# Editing a minibinder against sablefish interleukin-15-like isoform X1

Target, interleukin-15-like isoform X1 from Anoplopoma fimbria (possibly one domain of it): MLRGRLSPASLYLCLVCLLGLPTQPAAKPCRTEDLLTRLNKTIINTTLQDLTSRLYTPTREDFQQKCPRSTLRCLSAEIHVLFEEWKTITVQAPGELRMKSMLEKLQLYFSEKEPMCRKCELLQEKNAEEFLKQLHEIIQMANMICSKDF

Starting binder, 90 residues: NFEEVVDEFLDLAEAEEGSPPQEEEKKALLKEIKAAKEKLEAAKGSGSKAERRSLFREIRRLMRKLIALFNSEELVKKLRKARRLFVEIQ

In silico complex, binder last:
Amino acid sequence: MLRGRLSPASLYLCLVCLLGLPTQPAAKPCRTEDLLTRLNKTIINTTLQDLTSRLYTPTREDFQQKCPRSTLRCLSAEIHVLFEEWKTITVQAPGELRMKSMLEKLQLYFSEKEPMCRKCELLQEKNAEEFLKQLHEIIQMANMICSKDF
Amino acid sequence: NFEEVVDEFLDLAEAEEGSPPQEEEKKALLKEIKAAKEKLEAAKGSGSKAERRSLFREIRRLMRKLIALFNSEELVKKLRKARRLFVEIQ
């Protein structure tokens, strides 16, 4: 009987062995709420309309079909470009580093096996508002996927 | 150095071999990129940041056409580096 004094990790390993469960690491829920909140604040920033940025914008199909990790990597790189250009037109530009970091962490939730993904540099270009709204939709899909797994 | 990376892209693209129609399109695209690069260089001293971004967006559009024509990973790497360097000099 392994009750009462074993660490949760030790008990988990015992249960895996006894039940024949897969030994792969448990998938953690994605933490997308802070990212979505930051995106909403960014989209309503009134200086967004002054940007002339053109950003490589993945489709929903790029994310849903076979390329979620490449899509998130592309979006992370484009967020950096957007906010660097935003800083050049106004001191009221929002900060971007947490959004970029959260996108980079989110991509690790998805498999590295992505055959035949489109290169970021070859995706359609959209303006800043369209890009941010598309990013928001993709993060909502990621949140739904993470929520279903748990 | 942004201008060196664009010149390296142009050299790599010129070296790509294609069918006669691809060679004709390559020649036209290279000429357009060189002309747009000259406009961007002229805008460095007198143009707004928005004007310089618009000119580089046109250069990127043309560079993407060359990438699509030859499907070259090395051209993609140069485009990516050029964009990163352009952002840094703004």
């Amino acid at each position: 009987m392994l009750r009462g004094r074993l660490s949760p990790a030790s008990l988990y390993l015992c249960l895996v062995c006894l039940l024949g469960l897969p030994t792969q690491p448990a998938a953690k829920p994605c933490r997308t709420e802070d990212l979505l909140t930051r995106l909403n604040k960014t989209i309503i920033n009134t200086t967004l309309q002054d940007l002339t940025s053109r950003l490589y914008t993945p489709t929903r199909e790029d994310f849903q079909q076979k390329c979620p990790r490449s899509t998130l990597r592309c979006l992370s790189a484009e967020i950096h470009v957007l906010f660097e250009e935003w800083k050049t037109i106004t001191v009221q530009a929002p900060g971007e580093l947490r959004m970029k970091s959260m996108l980079e962490k989110l991509q690790l939730y998805f498999s590295e096996k992505e055959p035949m993904c489109r290169k970021c540099e070859l995706l359609q270009e959209k303006n800043a508002e369209e890009f941010l709204k598309q990013l928001h939709e993709i993060i909502q899909m990621a949140n739904m996927i993470c929520s279903k797994d748990f | 150095n942004f201008e060196e990376v664009v010149d390296e892209f142009l050299d790599l693209a010129e070296a790509e071999e294609g069918s006669p129609p691809q060679e004709e399109e390559k020649k036209a695209l290279l000429k357009e990129i060189k002309a747009a690069k000259e406009k961007l260089e002229a805008a460095k001293g007198s143009g707004s940041k928005a004007e310089r971004r618009s000119l580089f967006r046109e250069i990127r559009r043309l560079m993407r056409k060359l990438i699509a024509l030859f499907n070259s990973e090395e051209l993609v790497k140069k485009l990516r580096k050029a964009r990163r360097l352009f952002v840094e000099i703004q």

The binder's third and fourth helices lay across a site made of target helices (E78, V81, E85, T88, E121, L122) and loops (T52 to Y56, K119, L123, E125). This surface was rich in glutamates, mixed with hydrophobic side chains and the positive charges of R54 and K119.

All structures were computed rather than measured, as was every judgement that a change strengthened, weakened or maintained binding. Edits were made only in the binder, and each variant was compared with the parent sequence, the best design up to that point.

## 1. E38A/V76L

Binder E38, in helix 2, had no lasting contact with the target, and V76, in helix 4, only grazed target E121. Predicted binding was weaker, so the starting design remained the parent sequence. A38 stayed out of the interface, while L76 rested against target K119 and E121. Binder R60 and R64 lost hydrogen bonds to target Y56 and the L122 backbone, respectively. The larger leucine may have nudged the binder out of position, though an effect of E38A could not be excluded.

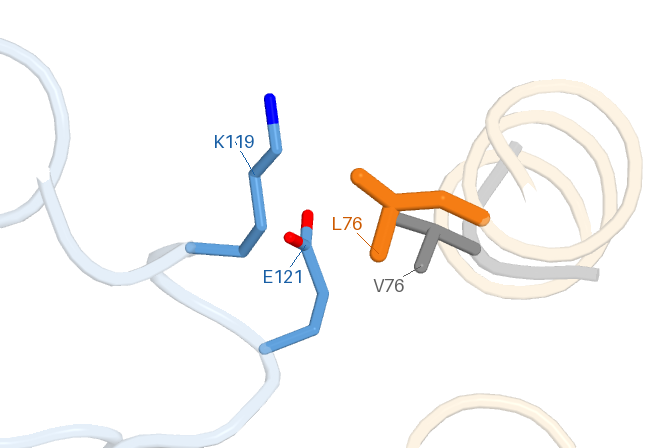
V76L beside target K119 and E121, with the old side chain gray, the new one orange and target residues blue. Dashes in these pictures mark polar contacts in a single prediction; the discussion ignores those that don't recur across predictions.

## 2. L79Y/R80Q

Both helix 4 residues leaned on target E121, and R80 also formed a salt bridge with it. The modelled interaction got much weaker, and the edits were dropped. No reliable complex emerged. Glutamine cannot supply arginine's charge, and tyrosine may have been too bulky for the leucine's place.

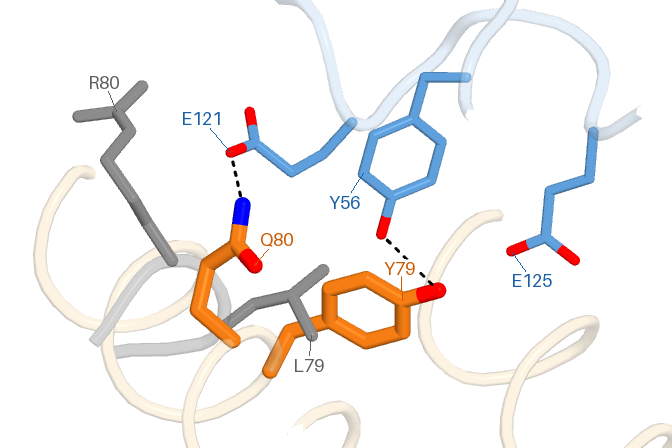
L79Y and R80Q with target Y56, E121 and E125.

## 3. L79H/R83S

Binder L79 lay against target E121. One turn along, R83 bridged to target E78, hydrogen-bonded to the R54 backbone and rested on Y56 and V81. Predicted affinity was far lower, and the parent sequence stood. The binder could not be placed with confidence. Serine is too short to do any of R83's jobs, a plausible cause alongside the more polar residue at 79.

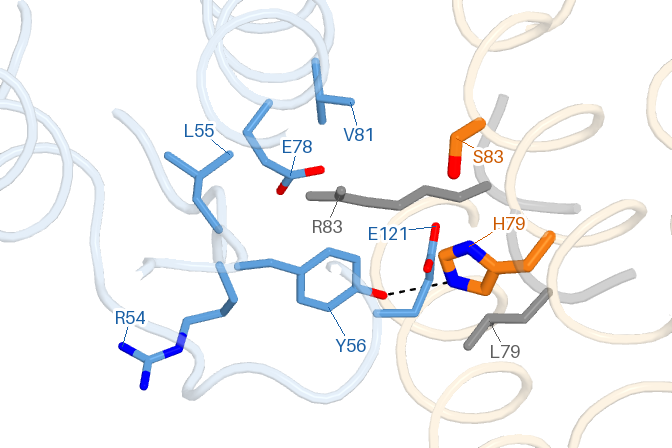
R83S and L79H with target R54, L55, Y56, E78, V81 and E121.

## 4. R57K/E73P

Binder R57, in helix 3, hydrogen-bonded to the target T52 backbone and lay against the similarly charged target R54. Binder E73, in helix 4, formed a salt bridge with target K119. The pair was predicted to impair binding severely and was discarded. The docking was uncertain. Proline removed the acid and may have disturbed the local backbone, while lysine would not have relieved the repulsion from target R54.

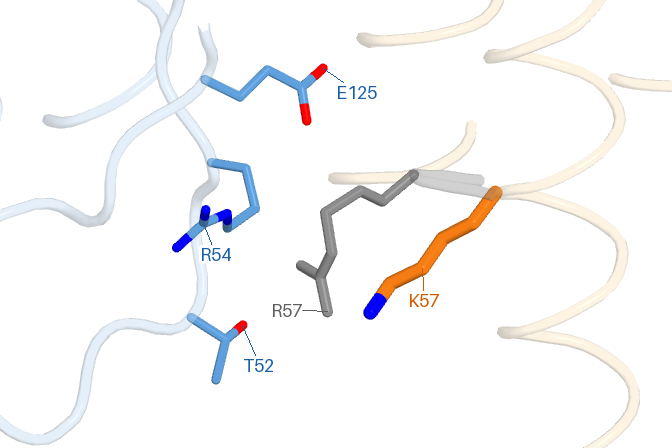
R57K near target T52, R54 and E125.

## 5. R64Q/R80M

Binder R64, in helix 3, hydrogen-bonded to the backbone of target E121, L122 and L123, touched the L122 side chain and paired with E125. Binder R80 paired with target E121. By the computed score the variant was far inferior, and it was not kept. It had no dependable binding mode, probably because both replacements were neutral and left this acidic loop region short of partners.

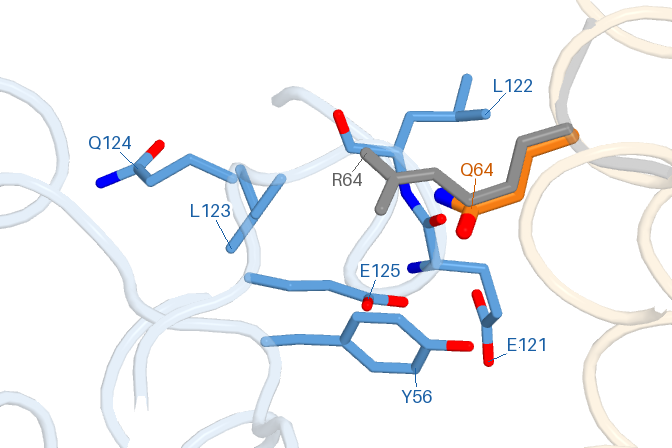
R64Q, with the variant laid onto the earlier design's pose, near target Y56, E121 to Q124, and E125.

## 6. L79K/R80S

Binder L79 and R80 supplied close packing and a salt bridge at target E121. Predicted binding was much weaker, leaving the parent sequence unchanged. No trustworthy arrangement was found. In effect the positive charge had moved back one residue, which turns it about 100 degrees around a helix. It may have pointed the wrong way, and it also displaced a hydrophobic side chain.

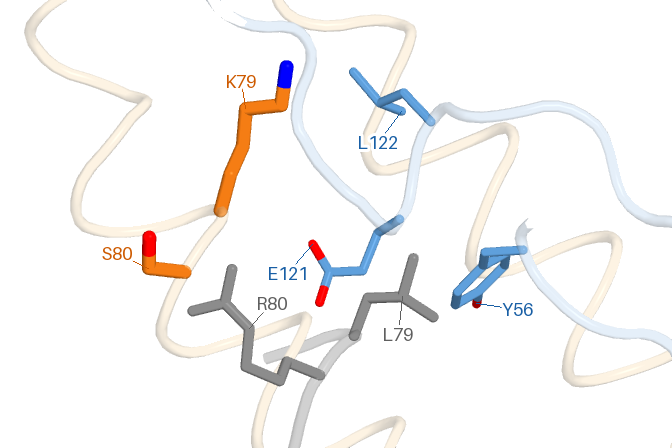
R80S and L79K, with the variant laid onto the earlier design's pose, near target Y56, E121 and L122.

## 7. R53Q/R80H

Binder R53, in helix 3, lay along target E85, formed a salt bridge with it and hydrogen-bonded to T88. Binder R80 bridged to target E121 at the other end of the site. Modelled affinity fell steeply, and the edits were set aside. The model settled on no clear complex. Glutamine and histidine are shorter than arginine and largely uncharged, so both ion pairs were probably lost.

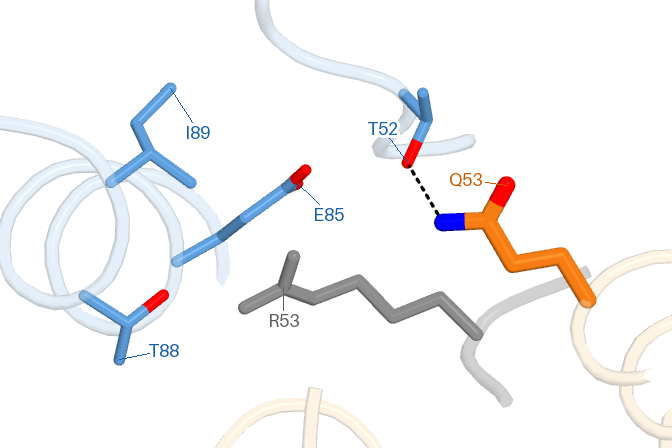
R53Q near target T52, E85, T88 and I89.

## 8. R64A/R83H

Binder R64 held the target backbone from E121 to L123 and the charge of E125, while R83 reached target R54, Y56, E78 and V81. These edits were predicted to impair binding greatly and went no further. The binder's position was unresolved. Alanine has no side-chain hydrogen-bond donor and histidine lacks arginine's reach, so each helix may have lost an anchor.

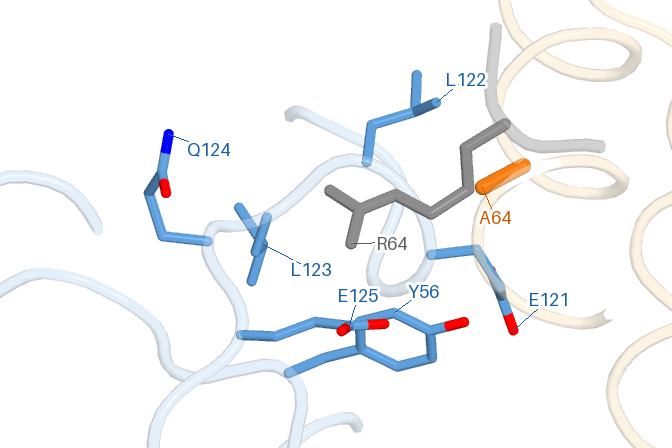
R64A with target Y56, E121, L122, L123, Q124 and E125.

## 9. R57I/R80K

Binder R57 touched target R54 and the T52 backbone, and R80 was paired with target E121. The modelled interaction became far weaker, and the parent sequence was retained. A complex was still obtained, but I57 only brushed target R54, and K80 only brushed E121, with no salt bridge. Binder R53 traded its hydrogen bond to target T88 for one to T52, and R60 lost its bond to Y56. Charge alone seemed insufficient at 80, and isoleucine may have been too short at 57.

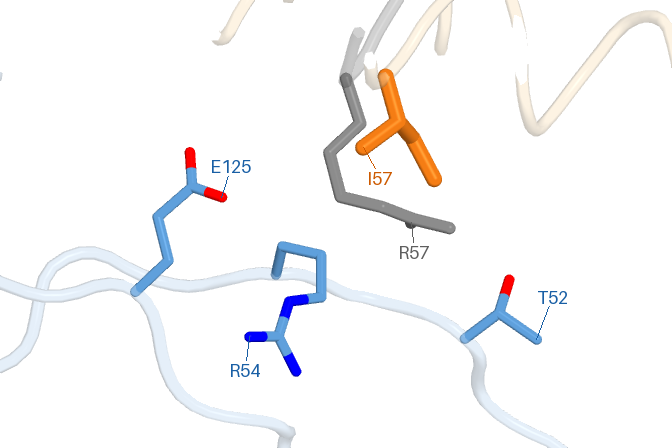
R57I beside target T52, R54 and E125.

## 10. A50M/R80S

Binder A50, in helix 3, was just within reach of target T52, and R80 lay against and bridged to target E121. Predicted affinity was much lower, so neither edit was adopted. No convincing complex formed. Methionine may have crowded target T52, but the loss of R80 was also suspect: every variant replacing it had fared very poorly, although always with a second edit.

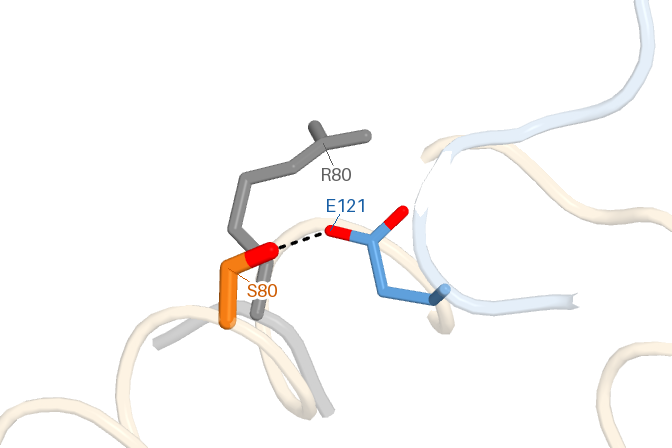
R80S next to target E121.

## 11. S54D/R61Q

Binder S54 and R61 both sat in helix 3, and neither made a persistent contact with the target. Predicted binding was stronger, and this variant became the parent sequence. D54 and Q61 made no persistent contacts either, so the contacts did not explain the gain. One possibility was that making this arginine-rich helix less positive eased repulsion within the binder. The contributions of the two edits were not separated.

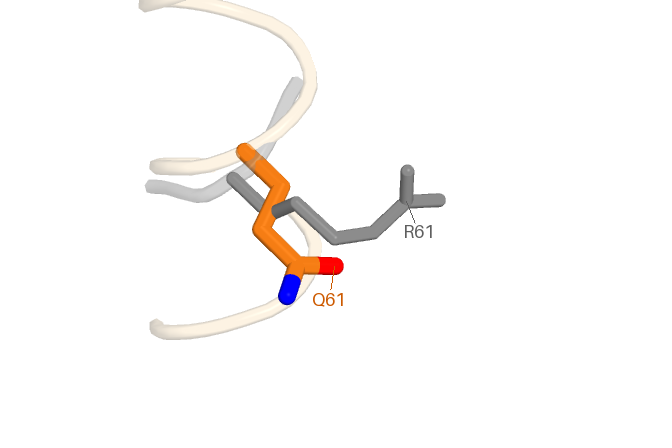
R61Q, with no target residue close enough to be drawn.

## 12. R64Q/V87L

Binder R64 engaged the target backbone from E121 to L123 and paired with E125. Binder V87, near the end of helix 4, sat against target V81 and E84. The variant was far inferior by the computed score and was dropped. Q64 touched target Y56 and still hydrogen-bonded to the E121 and L123 backbone, but had no salt bridge. L87 merely skimmed target V81, E84 and E85, and binder K49 and R53 came away from target T88 and E85. Hydrogen bonds apparently did not substitute for charge at 64, though leucine's looser fit may also have counted.

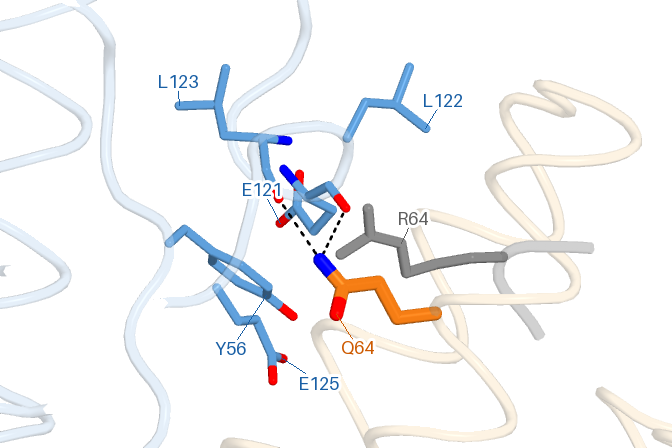
R64Q with target Y56, E121, L122, L123 and E125.

## 13. V76K/V87S

In the parent sequence, binder V76 rested on target K119, and V87 on target V81 and E84. The modelled interaction weakened sharply, and the edits were not carried forward. The complex could not be modelled reliably. Lysine at 76 would put a positive charge beside target K119, and serine at 87 offers little nonpolar surface to target V81. Either could have contributed.

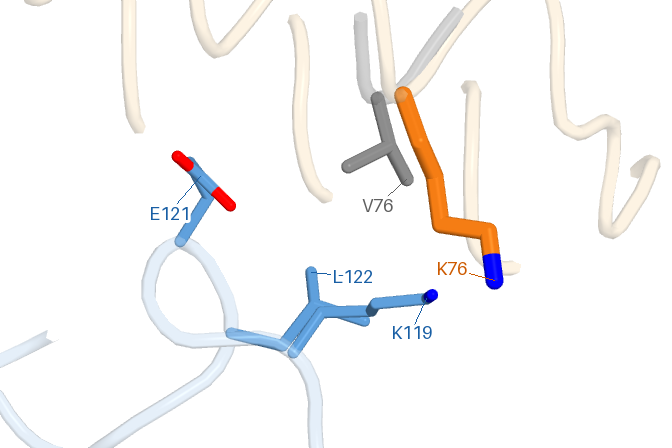
V76K, with the variant laid onto the earlier design's pose, near target K119, E121 and L122.

## 14. R64Q/L79F

Binder R64 bound the target's E121 to L123 backbone and E125, while L79 lay against target E121. Predicted binding was far weaker, and the parent sequence stayed. The binder found no well-defined placement. Q64 had yielded a complex in variant 12, hinting that the rigid ring at 79 added a steric problem to the missing charge.

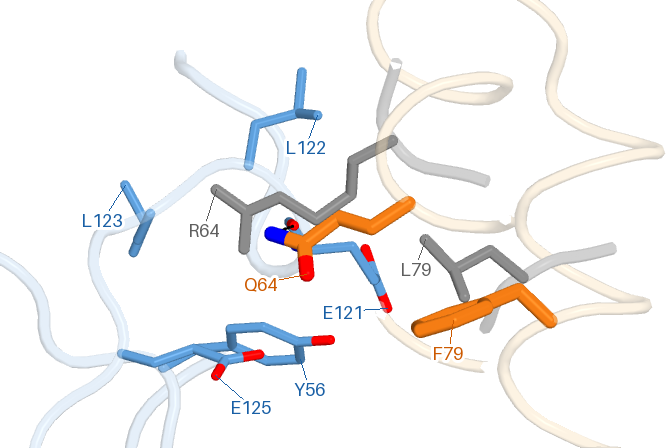
R64Q and L79F with target Y56, E121, L122, L123 and E125.

## 15. K49R/E73R

Binder K49, in helix 3, rested on target T88, and E73 formed a salt bridge with target K119. Computed affinity was much lower, and the variant was discarded. R49 hardly reached target T88, and R73 made no lasting contact. Binder R53 also left target E85 and T88 for T52. Charge reversal was a likely cause, since position 73 faced a lysine even though the site as a whole was acidic.

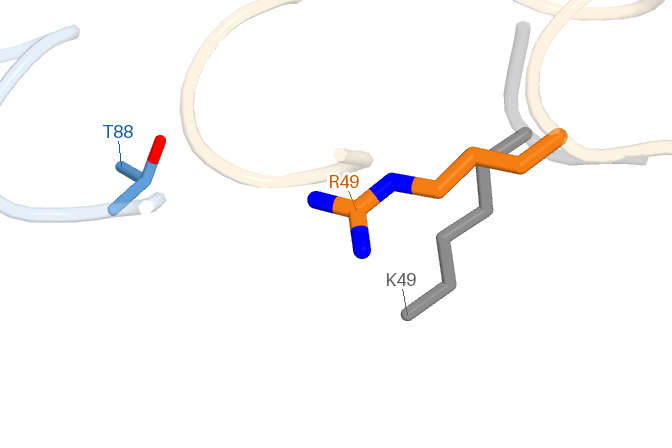
K49R beside target T88, with the old binder laid onto the new pose.

## 16. I67L/R83K

Binder I67, in helix 3, made hydrophobic contact with target L122. Binder R83 linked target E78, Y56, V81 and the R54 backbone. The pair was predicted to impair binding heavily and was not kept. Although both edits were conservative, no reliable docking resulted. Lysine lacks the flat, branched tip that lets arginine rest on a ring while donating several hydrogen bonds. That may have mattered at 83, as may leucine's different shape at 67.

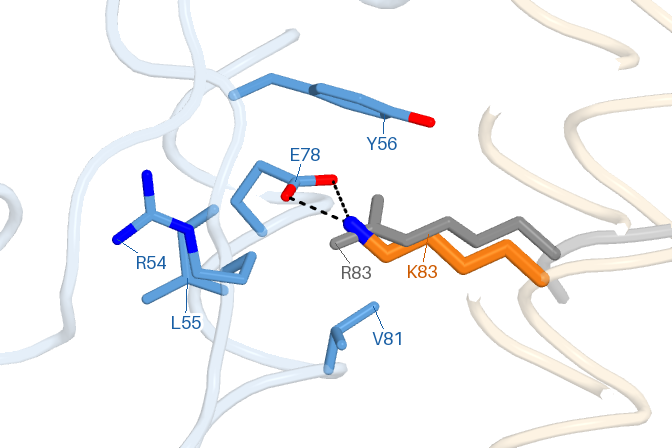
R83K with target R54, L55, Y56, E78 and V81.

## 17. I67V/E73D

Binder I67 touched target L122, and E73 paired with target K119. Predicted affinity was about the same, so the parent sequence was left as it was. V67 and D73 preserved those interactions despite being shorter, suggesting that chemical character mattered more than length here. Binder R64 gained contact with target Y56 and E125, and R57 a hydrogen bond to T52. Binder K49 and R53 lost hold of target T88 and E85, so these edge contacts may have been dispensable.

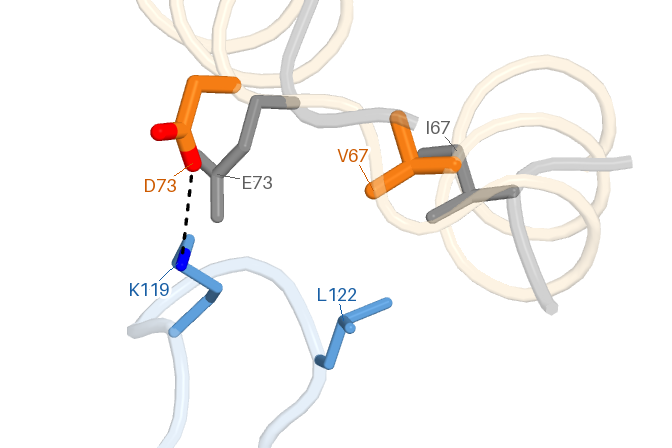
E73D and I67V with target K119 and L122.

## 18. R57Y/R64K

Binder R57 lay against target R54, bringing like charges together. Binder R64 hydrogen-bonded to the target backbone from E121 to L123, touched L122 and bridged to E125. The modelled interaction got stronger, and this variant became the parent sequence. Y57 lay against both target R54 and E125. K64 kept the L123 backbone bond and the E125 salt bridge, and binder A50 settled onto target T52. Tyrosine probably relieved the repulsion while offering a broad surface that isoleucine had lacked, and lysine preserved the charge at 64. Neither edit was tested alone.

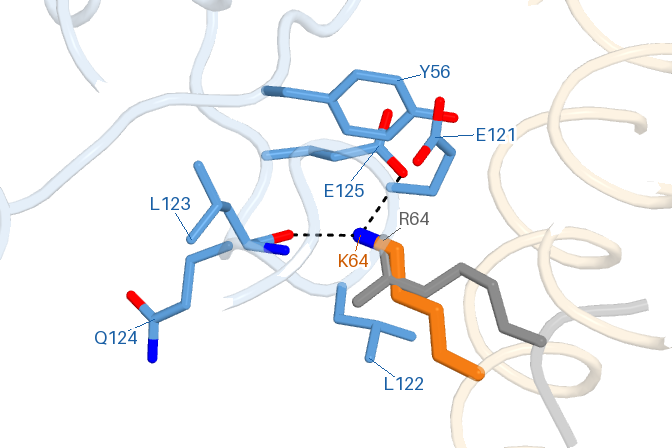
R64K with target Y56, E121, L122, L123, Q124 and E125.

## 19. K64L/L79E

Binder K64 paired with target E125 and hydrogen-bonded to the L123 backbone, and L79 rested on target E121. Predicted binding was much weaker, and the edits were dropped. No credible complex was obtained. Leucine can make neither of lysine's polar interactions, and glutamate at 79 would probably be repelled by target E121.

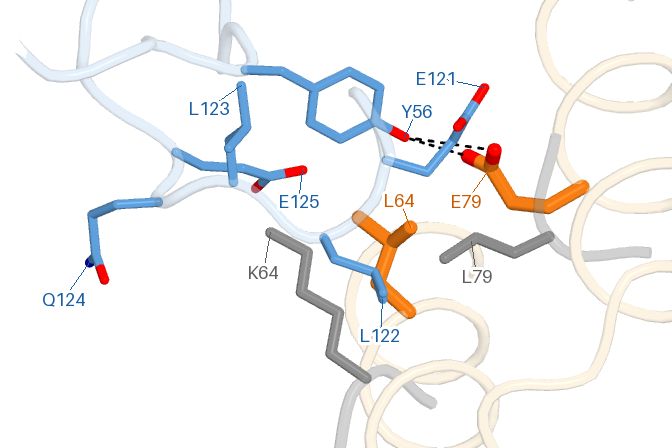
K64L and L79E with target Y56, E121, L122, L123, Q124 and E125.

## The resulting design

The best design was variant 18, which carried S54D/R57Y/R61Q/R64K: NFEEVVDEFLDLAEAEEGSPPQEEEKKALLKEIKAAKEKLEAAKGSGSKAERRDLFYEIRQLMKKLIALFNSEELVKKLRKARRLFVEIQ

Its predicted binding was far stronger than that of the starting design, and its interface was modelled with confidence. In this complex binder Q61 hydrogen-bonded to target E125, joining Y57, R60 and K64 around that glutamate.

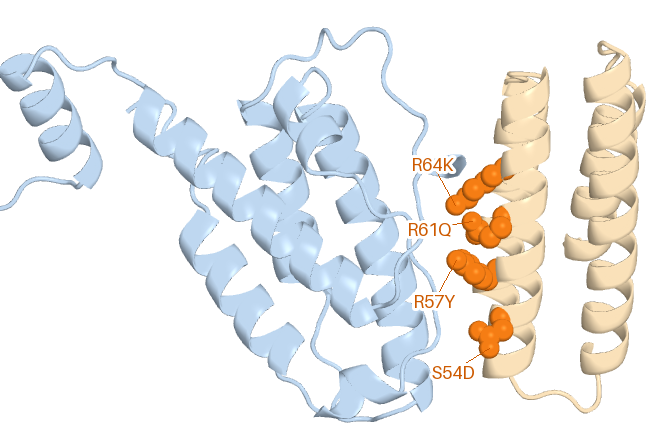
The whole final complex, with the target pale blue, the binder pale orange and side chains that differ from the start shown as orange spheres.

## What this target wants from a binder

The predictions favored long, positive side chains aimed at the target's glutamates: R83 at E78, R80 at E121, and R60 and K64 at E125. Lysine served at binder position 64, whereas every variant with a neutral residue there fared very poorly. At 80 and 83, even variants with lysine did so. Because edits came in pairs, these preferences are inferences.

Opposite the target's own positive residues, the predictions favored an acid at binder 73, facing K119, and tyrosine at 57, facing R54. They also favored modest aliphatic side chains between the charges: isoleucine or valine at 67 against target L122, valine at 76 near K119, leucine at 79 against E121, and valine at 87 against V81.

The changes to avoid, as far as the predictions showed, were removing the charge at binder 64, replacing R80 or R83, putting aromatic or charged residues at 79, and placing proline at 73 or a positive charge at 73 or 76.